# Point mutations in a nanobody against a phage associated protein

An aspartate set against a patch of hydrophobic side chains is the most distinctive residue of this helical site on the target, a phage associated protein. The binder is a 120-residue nanobody (VHH).

Target sequence: MNYIHFFSVELPDFMARNNQVAQTLGFGSERYWFWTVDAIAEICKKYHDDELVVKQFGLLFEWLEKQAEGVAQ

Starting nanobody sequence: QVQLVESGGALVQPGGSLRLSCAASGFTDGYLMASWYRQAPGKEREWVAAIMVVVGRRSYEDSVKGRFTISRDDARNTVYLQMNSLKPEDTAVYYCARRVREDGKGQTYWGQGTQVTVSS

The predicted pose of the binder on its target:
Amino acid sequence: MNYIHFFSVELPDFMARNNQVAQTLGFGSERYWFWTVDAIAEICKKYHDDELVVKQFGLLFEWLEKQAEGVAQ
Amino acid sequence: QVQLVESGGALVQPGGSLRLSCAASGFTDGYLMASWYRQAPGKEREWVAAIMVVVGRRSYEDSVKGRFTISRDDARNTVYLQMNSLKPEDTAVYYCARRVREDGKGQTYWGQGTQVTVSS
């Protein structure tokens, strides 16, 4: 398991794409969340559901939901 | 062919409880997220609760927090919504949905709905 690659490449790439999708679909919109769920699941599968990777995305997903609070899901 | 079937909707008095079930069949892969939505007469469908399976996170719309609980039973391929302290405002058709990955893309499947009525 290469955690340096995950934190230095994979996670930053996810955040960049998430920001682009948020601008295109609307942050907190239903289609934004579908994309986000799909993307997280794909990365977790790529890393064989590694515990650290899964927990990192769990924390990140919670953060994104908190930022979108007050916007319809 | 994925099929979702809701059950458990009923007429109950305010303060009562119900447990909705969403049984799935025809899945060849696991699912990414399971959700409950509801639609009251004359209103738009609204999201109620979800579980993101991969990360194990459960989320709820503010008006149902502390009263509703989403859960799953993988052995029965079923997702539940436990509804406690029911209010007349909870009256709606409740729909379950599942997001799955098919051919490298996410797809959302919907059940037909189950009626929940909360009145005296």

All structures and binding effects described here are computed rather than measured, and remain predictions however plausible they look. Numbering is sequential along each chain and follows no antibody scheme.

The target's aspartate is Asp38, and its hydrophobic surface includes Phe34, Val37, Ile40, Ala41, Phe57 and Phe61, with Glu30, Glu62 and Glu65 adding further negative charge to the site. Each candidate carries one mutation and is compared with the reference, the best design so far, which is initially the starting nanobody.

## Leu32Asp

With Leu32Asp in CDR1, the nanobody is predicted to bind far worse. Leucine rests against target Val37, Asp38 and Ala41, whereas the mutant cannot be placed reliably. Aspartate probably both removes nonpolar contact and brings a like charge up to Asp38.

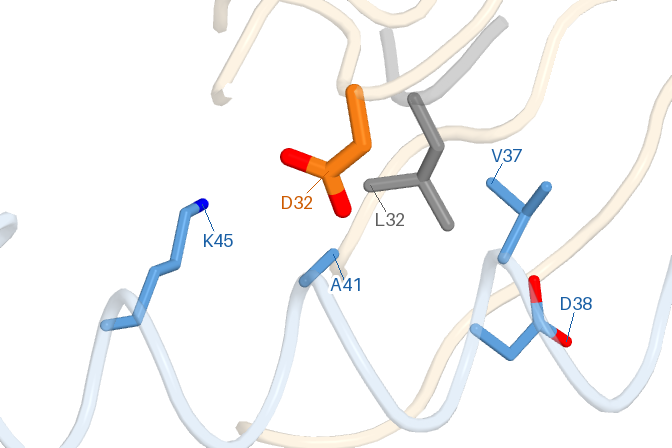
Leu32Asp, with the old side chain in gray, the new one in orange and target Val37, Asp38, Ala41 and Lys45 in blue. These views use one predicted model apiece and draw its polar contacts as dashes; a bond that most other predictions lack is treated as absent in the text.

## Gly106Arg

Gly106Arg in CDR3 decreases predicted affinity. The glycine only grazes target Asp38, and although arginine could in principle pair with that carboxylate, no dependable binding mode emerges. The long side chain may be hard to accommodate at this point in the loop.

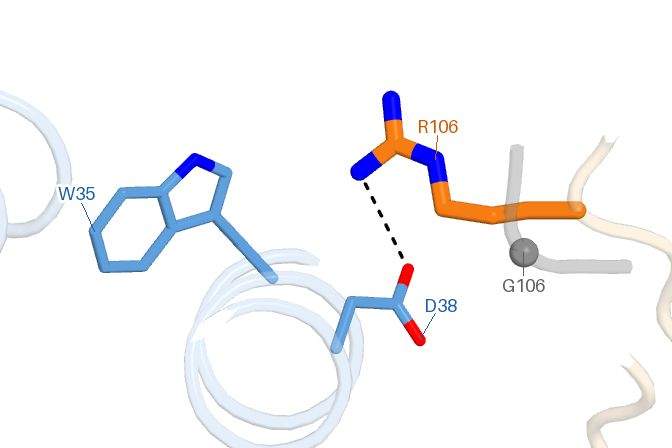
Gly106Arg beside target Trp35 and Asp38.

## Met33Val

The modelled interaction gets weaker with Met33Val in CDR1. Methionine lies against target Phe34 and Val37, while the contacts of valine are uncertain. A shorter, β-branched residue may fail to reach the same surface despite being hydrophobic.

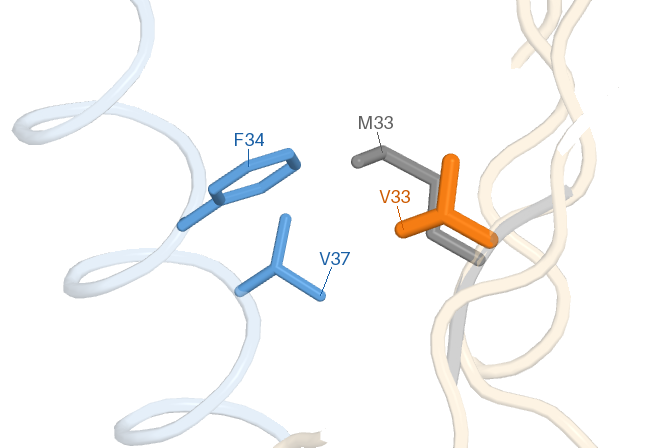
Met33Val with target Phe34 and Val37.

## Leu32Trp

Leu32Trp in CDR1 causes a large decrease in predicted affinity. Leucine's fit against target Val37, Asp38 and Ala41 gives way to a poorly defined complex. Taken with Leu32Asp, this suggests that size matters here as well as nonpolar character, the indole probably being too bulky.

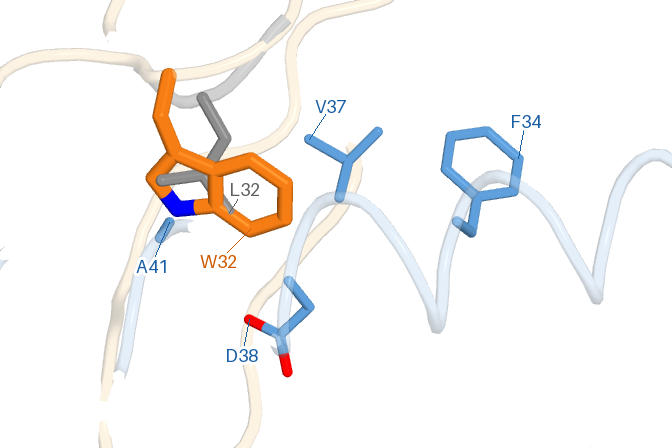
Leu32Trp among target Phe34, Val37, Asp38 and Ala41.

## Val54Ile

The CDR2 candidate Val54Ile is predicted to bind worse. The binder's valine touches target Ala41 and Cys44, but the isoleucine variant has no trustworthy placement. The contacts do not explain the cost of so small an addition.

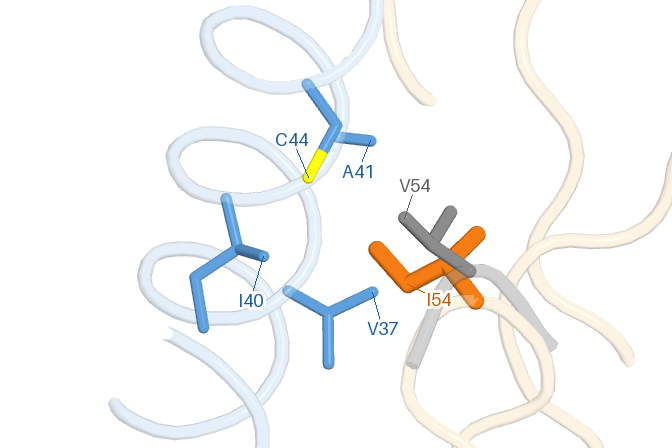
Binder Val54Ile near target Val37, Ile40, Ala41 and Cys44.

## Arg99Tyr

Predicted affinity is essentially unchanged by Arg99Tyr in CDR3, and the mutation is not kept. Arginine lies against target Phe34 and forms a salt bridge with Asp38; tyrosine retains only the Phe34 contact. Binder Arg101 gains a salt bridge to Asp38, which may offset the loss.

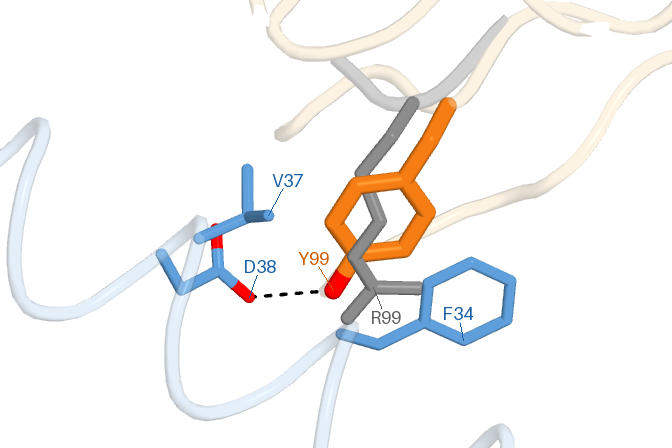
Arg99Tyr with target Phe34, Val37 and Asp38.

## Met52Asp

Met52Asp in CDR2 makes the modelled interaction much weaker. Methionine covers target Val37, Ile40 and Phe61, and with aspartate the nanobody finds no convincing orientation. Burying a carboxylate on this patch would probably strip it of water without offering a polar partner.

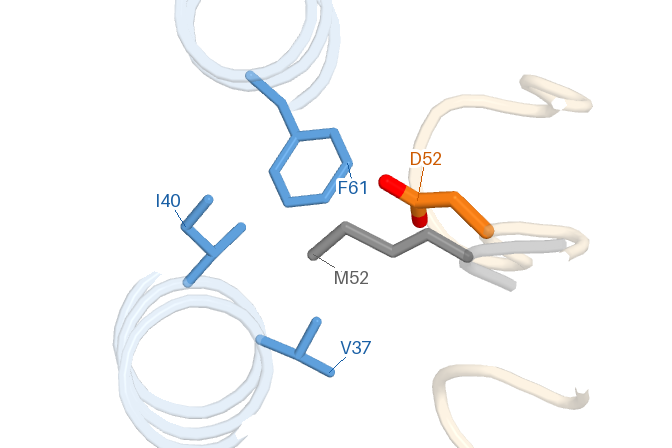
Met52Asp, superimposed on the reference pose, with target Val37, Ile40 and Phe61.

## Val55Gly

Predicted affinity decreases sharply with Val55Gly in CDR2. Valine sits against target Phe57 and Gly58, whereas the mutant's position is unresolved. A glycine in a target helix leaves room for a partner's side chain, so removing the valine probably leaves a gap and may also loosen the loop.

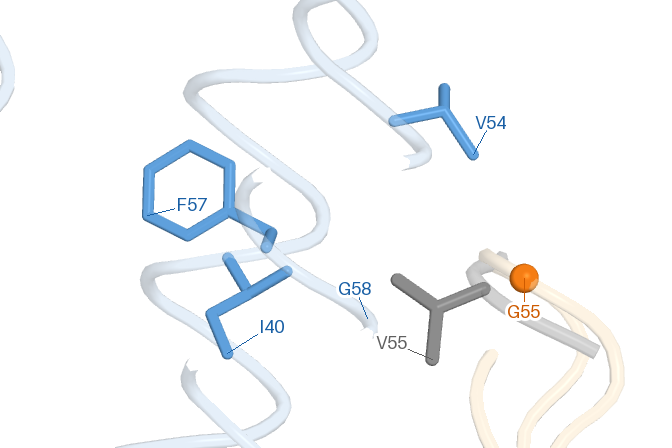
Val55Gly, overlaid on the reference pose, with the target's Ile40, Val54, Phe57 and Gly58.

## Arg57Leu

A nanobody carrying Arg57Leu in CDR2 is predicted to bind worse. Arginine runs along target Phe61, Glu62 and Glu65 and forms salt bridges with the glutamates. The mutant complex is too uncertain to read, but leucine cannot make these charge pairs, a likely source of the loss.

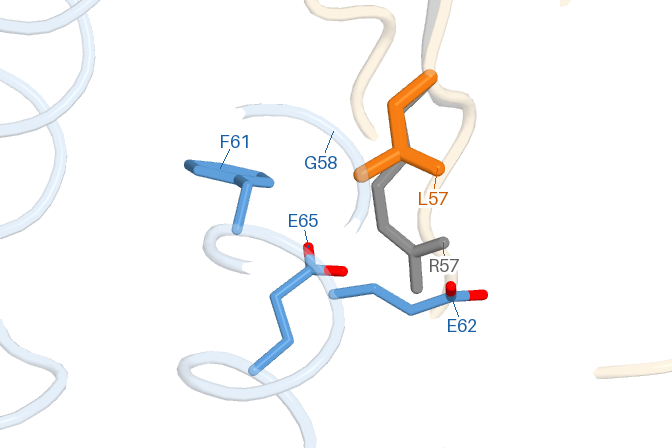
Arg57Leu alongside target Gly58, Phe61, Glu62 and Glu65.

## Val54Tyr

Val54Tyr in CDR2 leaves the modelled interaction about as strong as before, so the reference stands. Tyrosine keeps valine's contacts with target Ala41 and Cys44 and extends to Lys45 and Asp49. Elsewhere, binder Arg99 gains packing against Asp38, while binder Met52 and Arg57 lose theirs against Ile40 and Glu65, respectively. These shifts may cancel out, and the tolerance of tyrosine argues against bulk alone as the problem with isoleucine.

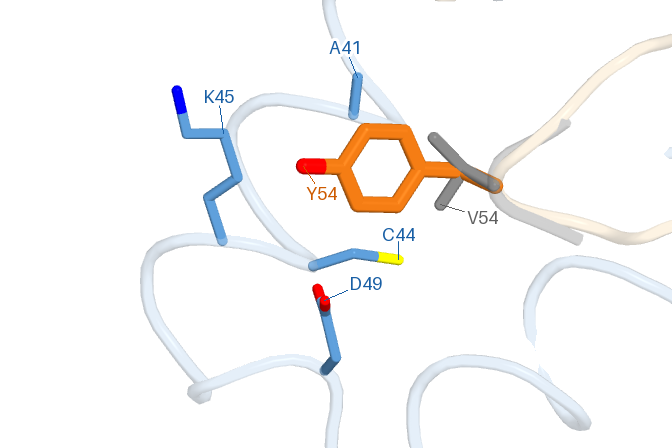
Binder Val54Tyr with target Ala41, Cys44, Lys45 and Asp49.

## Gly106Asn

Gly106Asn in CDR3 increases predicted affinity, and this candidate becomes the reference. Where glycine hardly reaches target Asp38, asparagine rests against it and forms a hydrogen bond. A short, neutral amide seems to suit the available space better than arginine does. The gain comes even though binder Tyr37 loses its hydrogen bond to target Glu30 and binder Arg57 its packing against Phe61 and Glu65.

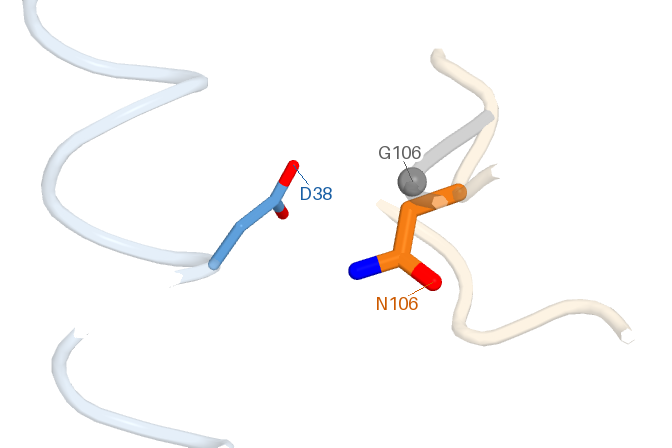
Gly106Asn next to target Asp38.

## Met52Tyr

With Met52Tyr in CDR2, the modelled interaction gets stronger, and the mutation joins Gly106Asn in the reference. Tyrosine keeps the contacts with target Val37 and Phe61 but gives up Ile40, and binder Arg57 settles back against Phe61. A rigid aromatic ring plausibly complements this nonpolar patch better than flexible methionine.

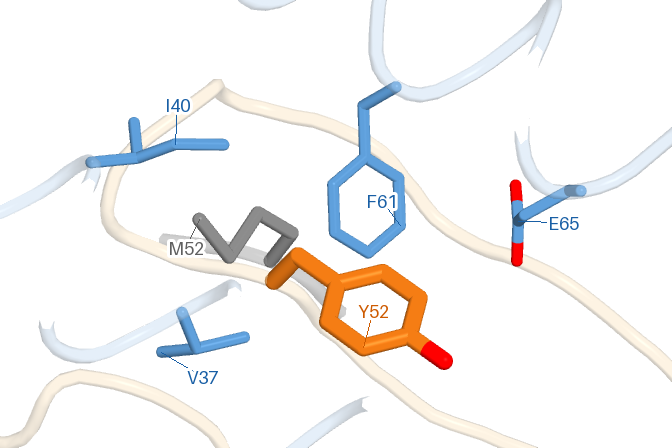
Met52Tyr with target Val37, Ile40, Phe61 and Glu65.

## Arg99Phe

The CDR3 candidate Arg99Phe is predicted to bind worse. Phenylalanine keeps the contact with target Phe34 but forfeits the salt bridge to Asp38. Binder Arg101 picks up a bridge to Asp38 and touches Glu42, and binder Leu32 gains contact with Asp38. Against this, binder Met33, Asn106 and Thr108 lose packing with target Val37, Asp38 and Phe34, respectively, which may tip the balance. The contrast with the neutral Arg99Tyr could reflect either the missing hydroxyl or the changed reference.

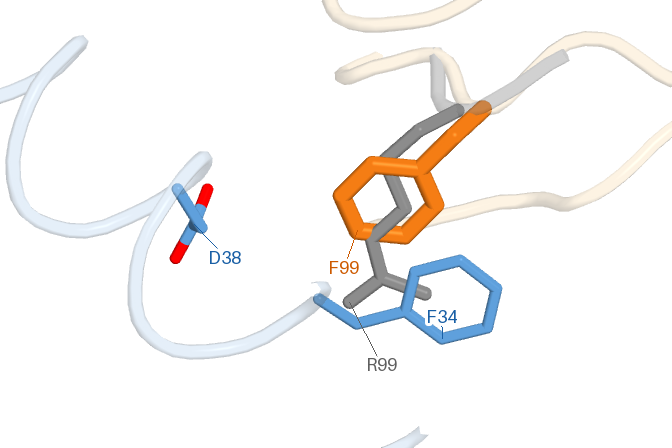
Arg99Phe beside target Phe34 and Asp38.

## Tyr52Arg

Tyr52Arg in CDR2 greatly decreases predicted affinity. Tyrosine lies on target Val37 and Phe61, and no credible arrangement is found with arginine. Charges of both signs have now fared badly here, which suggests that the local hydrophobic surface matters more than the site's overall acidity.

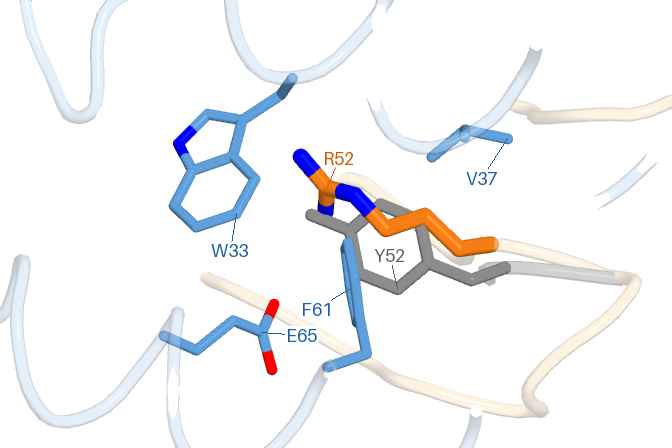
Tyr52Arg with target Trp33, Val37, Phe61 and Glu65.

## Leu32Trp on the Met52Tyr/Gly106Asn background

Repeated on the current reference, Leu32Trp is again predicted to bind far worse. This CDR1 leucine now contacts target Val37 and Ala41, and the tryptophan complex is once more ill defined. The mutations in the other loops apparently make no room for a large ring.

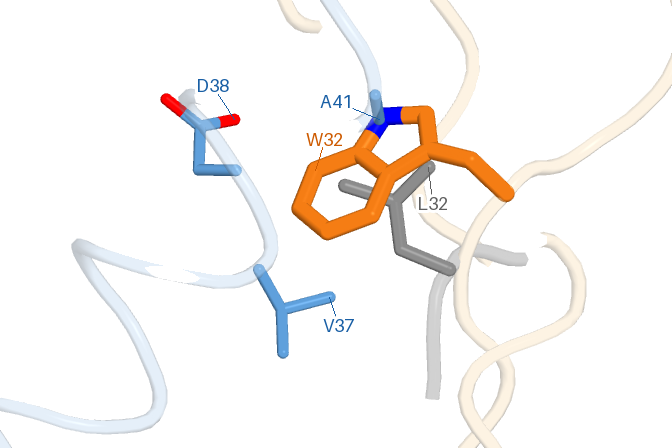
Leu32Trp near target Val37, Asp38 and Ala41.

## Arg99Lys

The modelled interaction gets much weaker with Arg99Lys in CDR3. Arginine engages target Phe34 and Asp38, whereas lysine's contacts cannot be assigned. Positive charge alone appears insufficient. The flat guanidinium group may matter for lying against Phe34, which would fit the milder outcomes of the two aromatic replacements.

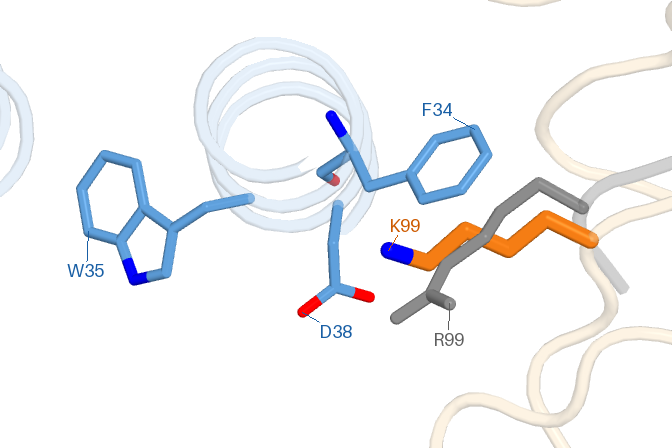
Arg99Lys with target Phe34, Trp35 and Asp38.

## Met33Gln

Met33Gln in CDR1 brings a steep decrease in predicted affinity. Methionine's contacts with target Phe34 and Val37 have no reliable counterpart in the mutant. Glutamine is similar in length but polar, so together with Met33Val this implies a need for both reach and hydrophobicity.

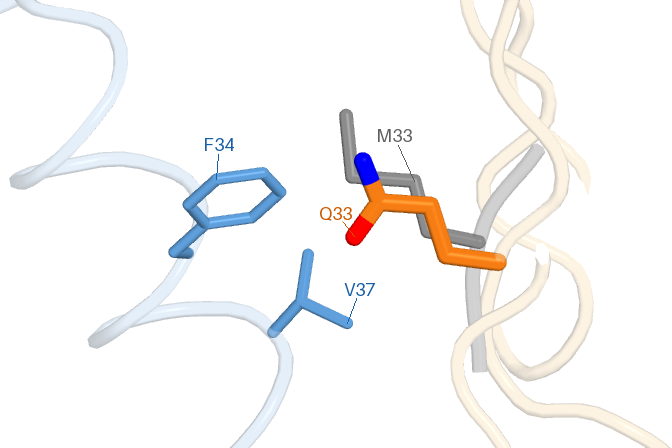
Met33Gln beside target Phe34 and Val37.

## Arg57His

With Arg57His in CDR2, the nanobody is predicted to bind far worse. Histidine still lies against target Phe61 and Glu62, but the salt bridges to Glu62 and Glu65 give way to a hydrogen bond with Glu65. Histidine is mostly uncharged at neutral pH, so, as with leucine, lost charge pairing is the likely cause.

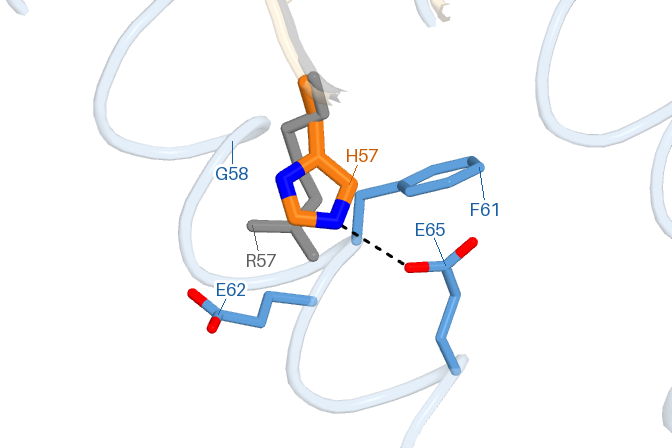
Arg57His with target Gly58, Phe61, Glu62 and Glu65.

## Val55Ile

Predicted affinity increases with Val55Ile in CDR2, and the mutation is carried forward. Isoleucine preserves valine's contacts with target Phe57 and Gly58 and also reaches Phe61. The extra carbon probably fills the space over Gly58 more fully, consistent with the large loss when this side chain is removed.

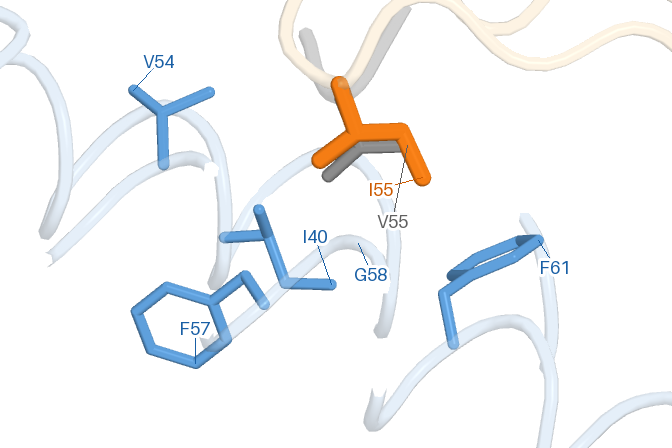
Val55Ile with the target's Ile40, Val54, Phe57, Gly58 and Phe61.

## Met52Tyr/Val55Ile/Gly106Asn

The best design overall is Met52Tyr/Val55Ile/Gly106Asn, which has a confidently modelled interface and is predicted to bind far better than the starting nanobody.

Final nanobody sequence: QVQLVESGGALVQPGGSLRLSCAASGFTDGYLMASWYRQAPGKEREWVAAIYVVIGRRSYEDSVKGRFTISRDDARNTVYLQMNSLKPEDTAVYYCARRVREDGKNQTYWGQGTQVTVSS

In this complex, binder Tyr52 also forms a hydrogen bond to target Glu65, as does binder Ser59. Binder Arg57 retains its salt bridge to Glu65 and lies against Phe61 and Glu62. Framework residues Tyr37 and Arg45 engage target Glu30, and binder Arg101 pairs with Glu42. Like charges remain close between binder Asp62 and target Glu69 and between binder Arg101 and target Lys45, but no candidate tests their cost.

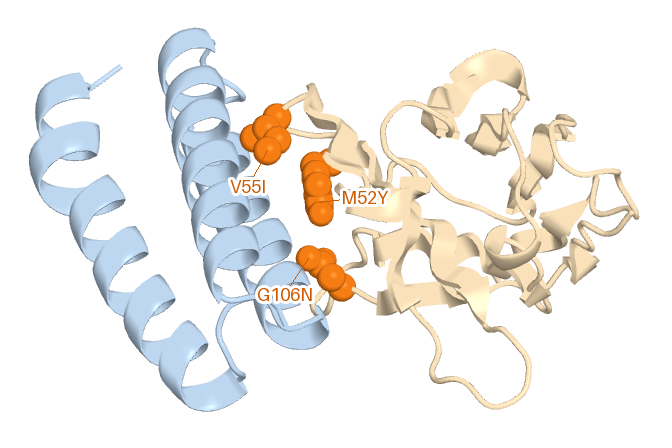
The whole final complex, with the target in pale blue, the binder in pale orange and the Met52Tyr/Val55Ile/Gly106Asn side chains as orange spheres.

## What the target wants from a binder

The predictions favor well-fitted, largely nonpolar side chains over the target's hydrophobic surface. On the binder, these are leucine at position 32 against Val37 and Ala41, methionine at 33 against Phe34 and Val37, tyrosine at 52 against Val37 and Phe61, and isoleucine at 55 over Phe57, Gly58 and Phe61. Binder position 54 accepts valine or tyrosine about equally, but isoleucine less well.

For the target's acidic residues, the predictions favor specific partners: arginine at binder position 57 beside Glu62 and Glu65, asparagine at 106 for Asp38, and arginine at 99 spanning Phe34 and Asp38, although tyrosine matches it in the starting background.

They disfavor charge at binder position 52, aspartate or a bulky ring at 32, a shorter or polar residue at 33, loss of the side chain at 55 and loss of the positive charge at 57. Nor is any basic residue near Asp38 enough, since both lysine at 99 and arginine at 106 decrease predicted affinity.